# Side-chain swaps in a minibinder for SarZ

The target is the HTH-type transcriptional regulator SarZ, from Bacillota.

Target sequence: MRKFSNFNTSEESFGFVFWQVYTLWSRRIKKELKKYKLTHTQFVILSVIAYLEKSSKFISQSDVSNLSKIDVMTVSTSIKTLVKNGYVIISSSSEDARANALKLSNEGKIVQNNAMKTIENVDTDFFRNANIETNKFLEIMHEILEVNSEDKQ

Starting binder: GPFTREELKEIIREVIRILEEVLEKGEEYSEEAIAELRAIAADLEENSGNEELGMDIIDTVNDAIDVVQAGDDDMPQFIRALIAELRELLEQ

Predicted complex (target, then binder):
Amino acid sequence: MRKFSNFNTSEESFGFVFWQVYTLWSRRIKKELKKYKLTHTQFVILSVIAYLEKSSKFISQSDVSNLSKIDVMTVSTSIKTLVKNGYVIISSSSEDARANALKLSNEGKIVQNNAMKTIENVDTDFFRNANIETNKFLEIMHEILEVNSEDKQ
Amino acid sequence: GPFTREELKEIIREVIRILEEVLEKGEEYSEEAIAELRAIAADLEENSGNEELGMDIIDTVNDAIDVVQAGDDDMPQFIRALIAELRELLEQ
């Protein structure tokens, strides 16, 4: 029998199921981030900057966008708020006149670290409740991410 | 000053209208929709303060930008899911 490519239910769409899982996870994250007064996007940006600071002296908004997979214009908009709230510091980059060097302020490091501890508990609870082999699942996700990364080409 | 709760609800309705127009017109409207959604996100970032509804709208608008920008064959399913989420936010 020939199977048509159109799906009869959203449950057969791999992309839509991934979206549903992301959406439920993101709702849990957003709920927990309210006590830190951070959007999910803002938290991701802080976390990416914290990570990149360990290995890079100059962090651009493009660097944050590339690692986070968040649209660069969205990163730009969110960074304005993070600077206004005192969590991110922007300084001029001598290497690229359009790129600003990003770093966390002391307050930004504190809030990111505290929020990360909370989010790590959410992640543990969310994925453990699925009763899956978490290490295998993570491995599969890394493989998908690696194969589909554009690497700025 | 910060957006009032009623102003935030009007913003939700505007985002829904933009997304419904994406469903109707498809890719020919996508660039305009993205520009409108980015303007809304910027206004929310500047004017929502720490209002919880405003933070949820910002994150949902950012997701909408990503979905419209990707333009995948599954975009209508994703757009309909985002509209449903926005309608739930209206009920708050």

All structures and outcomes here are computed predictions, not measurements.

## Q69→Y

Imagine a candidate that differs from the starting binder only by Q69→Y. How would its affinity compare?

Predicted affinity is roughly unchanged. Q69, on binder helix 3, hydrogen-bonds to the target's D71, while tyrosine finds no lasting partner. That bond therefore seems dispensable. The starting binder remains the best design so far.

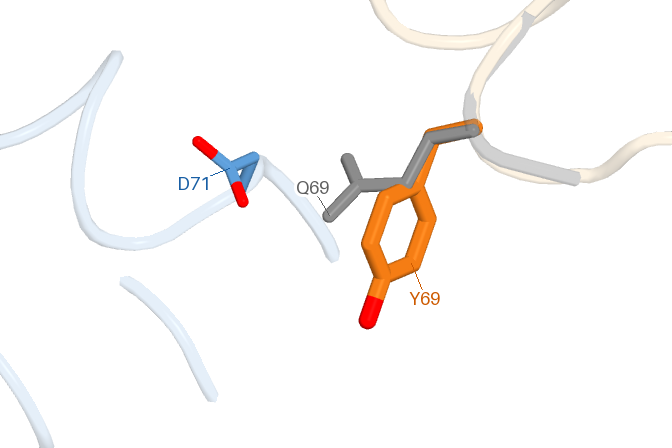
Q69→Y beside target D71, with the old side chain gray, the new one orange and the target blue. Here and below, any dashes link polar atoms that lie close in one sampled model; the text counts only contacts that most of the models share.

## M55→H

What would you expect from M55→H?

Expect weaker binding. On helix 3, methionine lies against target K34, K37 and T39. Histidine trades K34 for L38, and binder N62 loses its hydrogen bond to target T41. A rigid, polar ring may suit the lysines' hydrocarbon stems less well than an aliphatic chain does. The swap is dropped.

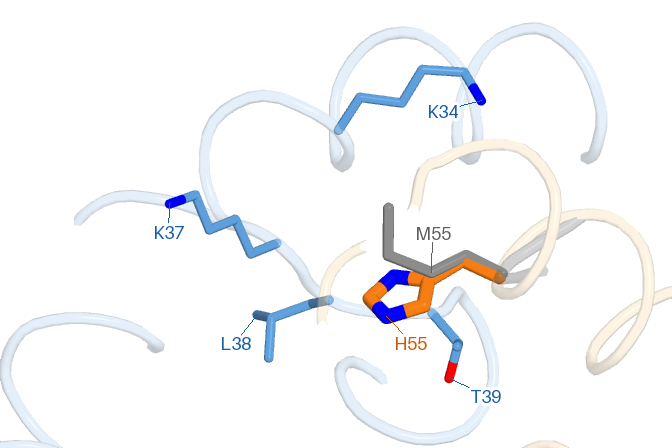
M55→H with target K34, K37, L38 and T39.

## E52→K and I58→L

Are E52→K and I58→L bad news for binding?

Yes, predicted binding suffers badly. These helix 3 positions originally touch target K34 and T39, respectively, but the candidate cannot be placed reliably on the target. A new lysine near K34 could be repelled, though the effects of the two swaps cannot be separated. Neither is kept.

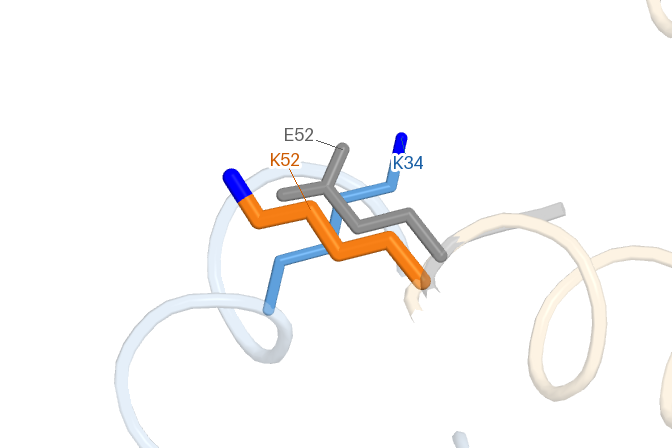
E52→K with target K34.

## D72→T

Would you expect D72→T to help the binder engage the target?

Yes, it is predicted to help. The swap removes a negative charge from a binder loop, but neither residue holds a steady contact with the target, so contacts do not explain the gain. This becomes the best design so far.

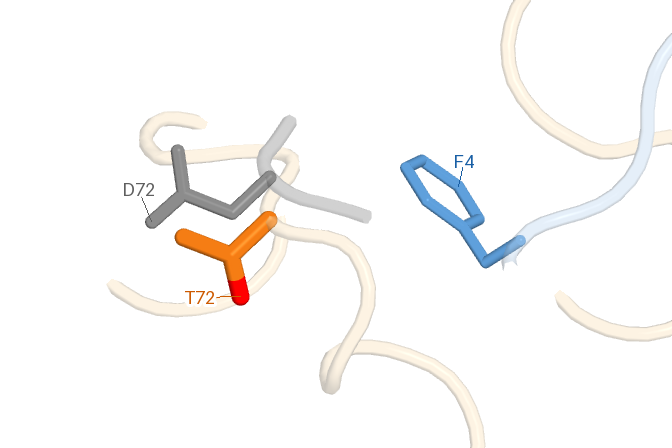
D72→T with target F4.

## R38→I, D59→P and F78→Y

How would you rate R38→I, D59→P and F78→Y together?

Very harmful, by prediction, and no dependable bound arrangement emerges. Beforehand, binder R38 forms a salt bridge with target D71, binder D59 hydrogen-bonds to target H40 and T41, and binder F78 rests on target G15, F16 and W19. Isoleucine cannot form the bridge, proline may distort helix 3, and tyrosine brings a hydroxyl to a nonpolar patch. Any of these could contribute, and all are discarded.

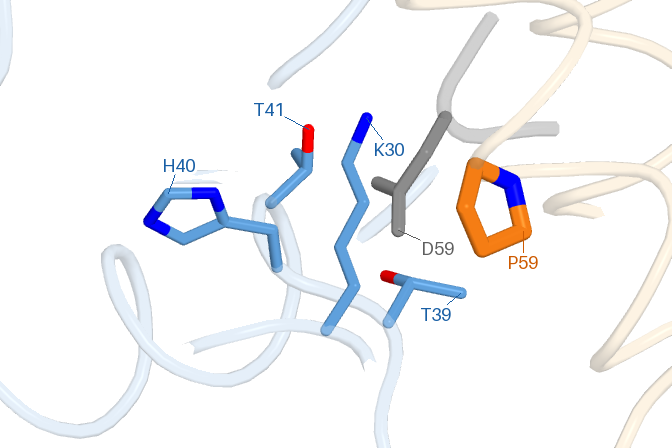
D59→P with target K30, T39, H40 and T41.

## E45→T and L82→F

Imagine the best design so far with E45→T and L82→F. How would its affinity compare?

Predicted affinity is far lower, and the binder's placement becomes uncertain. From helix 2, E45 hydrogen-bonds to target Q42, S78 and T81, a network threonine is probably too short to reach. On helix 4, L82 touches target W19, where phenylalanine might be crowded. Neither swap is tested alone or carried forward.

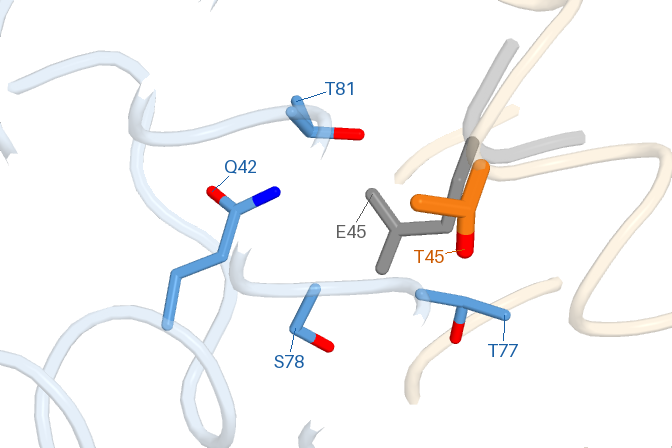
E45→T with target Q42, T77, S78 and T81.

## F78→L

What would you expect from F78→L?

Expect stronger binding. Phenylalanine on helix 4 spans target G15, F16 and W19, whereas leucine touches only W19. Meanwhile, binder D63 gains contact with target Y22. The smaller hydrophobic side chain may let neighboring residues settle more favorably. The swap is kept.

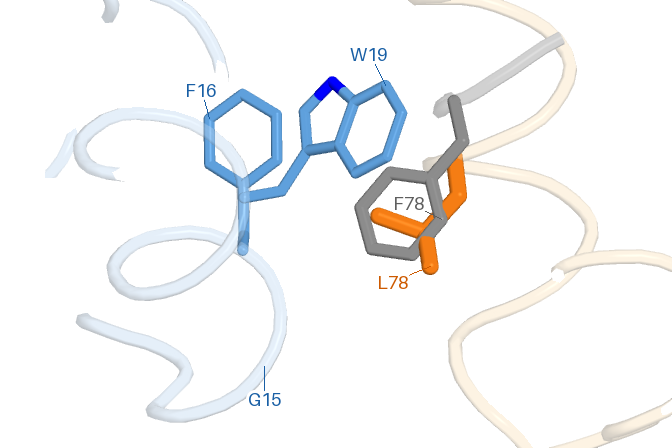
F78→L with target G15, F16 and W19.

## D59→N

Is D59→N bad news for binding?

Yes, predicted binding falls sharply. Aspartate on helix 3 touches target K30, T39 and H40, and hydrogen-bonds to the H40 and T41 backbone and the T41 side chain. Asparagine retains only the K30 contact and the H40 backbone bond. Other contacts shift too, with binder D63 exchanging a hydrogen bond to target Y22 for a salt bridge to K30.

Target H40 and T41 begin a helix, where exposed backbone NH groups generally welcome a negative charge. Losing that charge plausibly explains the cost of a swap that hardly changes size. D59 stays.

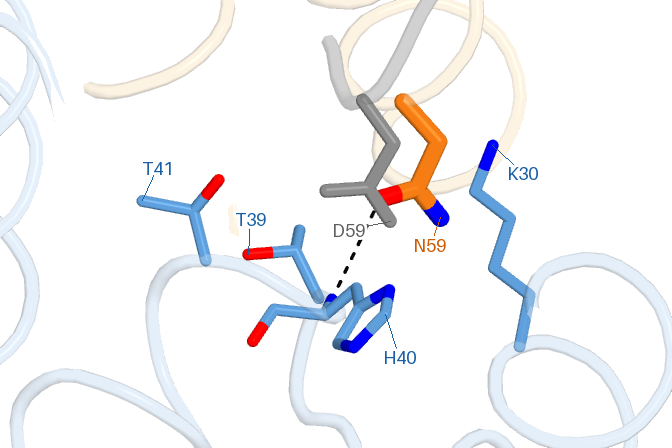
D59→N with target K30, T39, H40 and T41.

## D63→Y

Would you expect D63→Y to help engagement?

No, it is predicted to hinder it severely. Aspartate on helix 3 nestles against target W19 and Y22 and hydrogen-bonds to Y22. Tyrosine yields no trustworthy complex, perhaps because there is no room for another ring. The swap is dropped.

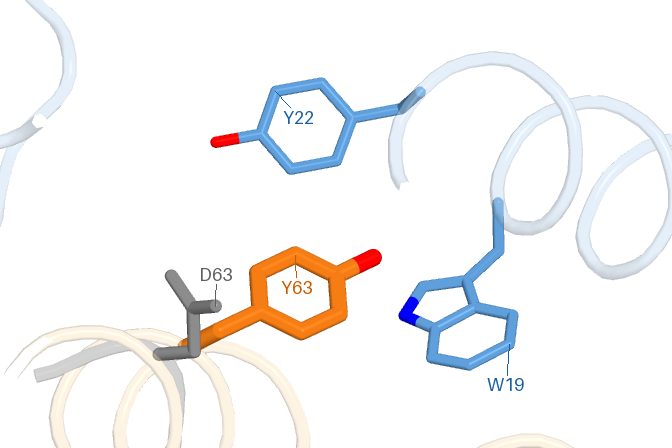
D63→Y with target W19 and Y22.

## R38→Y, E52→D and L78→I

How would you rate R38→Y, E52→D and L78→I together?

Beneficial, the prediction says. On helix 2, Y38 replaces arginine's salt bridge to target D71 with a hydrogen bond and close packing, while still touching M73. Binder D52 keeps the contact with target K34 and adds a salt bridge to K37. Binder I78, like leucine, meets target W19.

The new interactions may outweigh losses elsewhere, including binder E88's salt bridge to target R27, but no single swap can take the credit. All three carry forward.

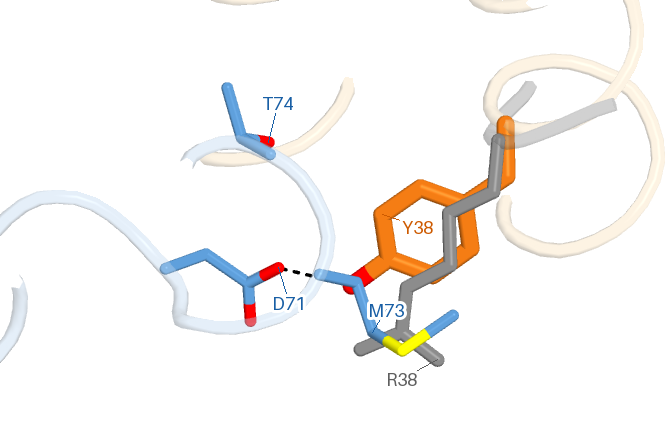
R38→Y with target D71, M73 and T74.

## M55→L and I78→M

Imagine adding M55→L and I78→M. How would affinity compare?

Predicted affinity is higher. Binder L55 keeps contact with target K34, K37 and T39 but lets go of L38. Binder M78 reaches target F16 as well as W19, perhaps because its flexible chain can fit around both rings.

Nearby, binder D74 gains a hydrogen bond to the F16 backbone and binder A81 meets W19, although binder D63 loses its hold on target W19 and Y22. The gain belongs to the pair, and both swaps are kept.

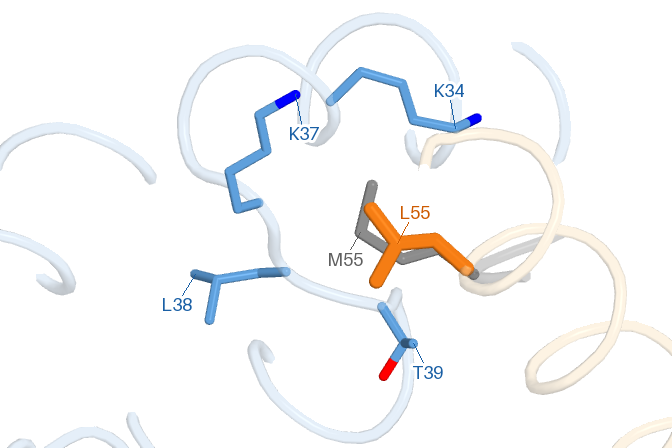
M55→L with target K34, K37, L38 and T39.

## R87→E

What would you expect from R87→E?

Expect roughly unchanged binding. Neither residue at this helix 4 position consistently touches the target, which probably explains why reversing the charge matters so little. R87 stays.

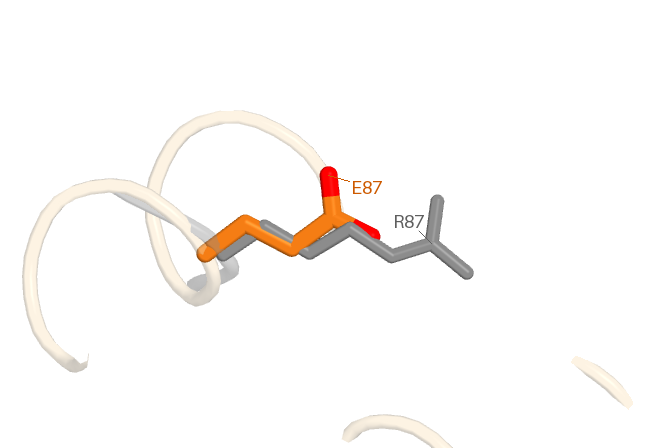
R87→E, with no target residue close enough to draw.

## A41→L

Is A41→L bad news for binding?

Yes, modelled binding suffers. Alanine on helix 2 only grazes target T77, while leucine presses against T74 and T77. The added bulk may crowd these polar threonines or shield their hydroxyls from water. The swap is dropped.

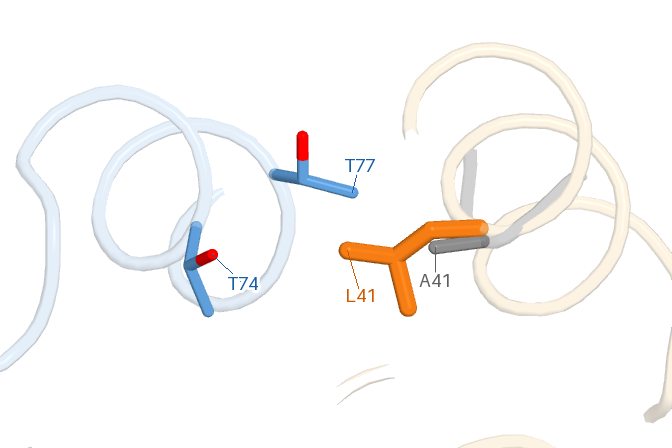
A41→L with target T74 and T77.

## A41→L, D73→P and D74→E

Would you expect A41→L, D73→P and D74→E together to help engagement?

No, they are predicted to hinder it. Binder L41 again meets target T74 and T77, and binder loop position 73 still makes no lasting contact. On helix 4, E74 keeps aspartate's hydrogen bond to target S13 and lies along S13, G15 and F16, but loses the F16 backbone bond. Packing between binder D59 and target H40, and between binder L82 and target W19, also disappears.

Since A41→L is unfavorable alone, the effect of the other swaps is unclear. None is kept.

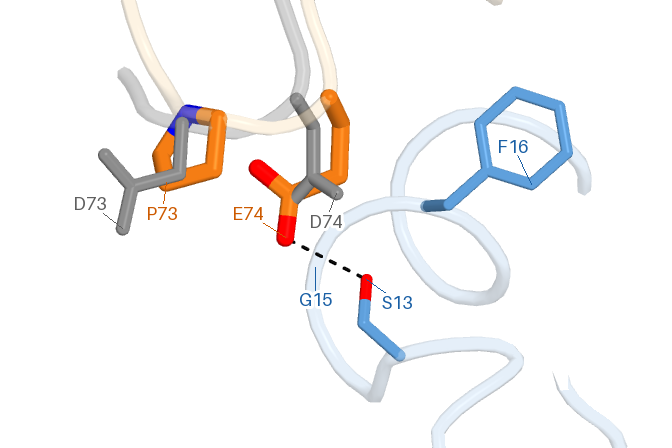
D74→E and D73→P with target S13, G15 and F16.

## N50→D

How would you rate N50→D?

Neutral, by prediction. Asparagine in this binder loop rests against target K37, while aspartate only brushes it despite their opposite charges. Elsewhere, binder D73 forms a salt bridge with target R2, and binder M75 and P76 touch target F4, without a clear net benefit. N50 stays.

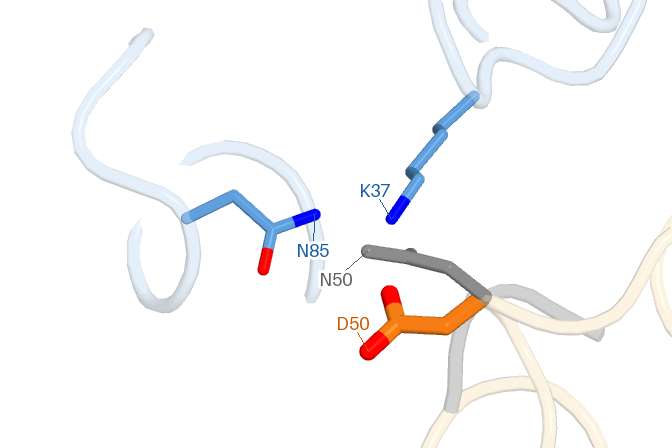
N50→D with target K37 and N85.

## The resulting design

Which candidate comes out best overall?

It is the one produced by M55→L and I78→M. Relative to the start, it carries R38→Y, E52→D, M55→L, D72→T and F78→M. Its predicted binding is far better, and its interface is modelled with confidence.

Final binder: GPFTREELKEIIREVIRILEEVLEKGEEYSEEAIAELYAIAADLEENSGNEDLGLDIIDTVNDAIDVVQAGTDDMPQMIRALIAELRELLEQ

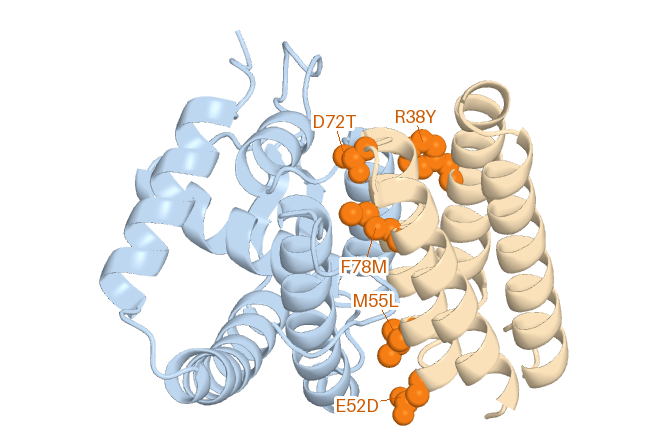
The final complex, with the target pale blue, the binder pale orange and side chains that differ from the start as orange spheres.

## What does SarZ want from a binder?

The predictions favor acidic anchors. The clearest is binder D59, at the helix beginning with target H40. Binder D52, D56 and D63 pair with target K37, K34 and K30, respectively. Binder E45 bonds to target Q42, S78 and T81, though its importance is not tested alone.

They also favor moderately sized hydrophobic side chains: leucine or methionine at binder position 55 against the lysine stems, and methionine or leucine over phenylalanine at 78, facing target W19. Tyrosine at binder position 38 suits target D71 and M73, at least in combination with other swaps.

On the binder, the predictions argue against neutralizing D59, placing histidine at 55, or adding bulk at 41 or 63. Extra contact is no guarantee of better predicted binding, since L41 touches more of the target and fares worse, while L78 touches less and fares better.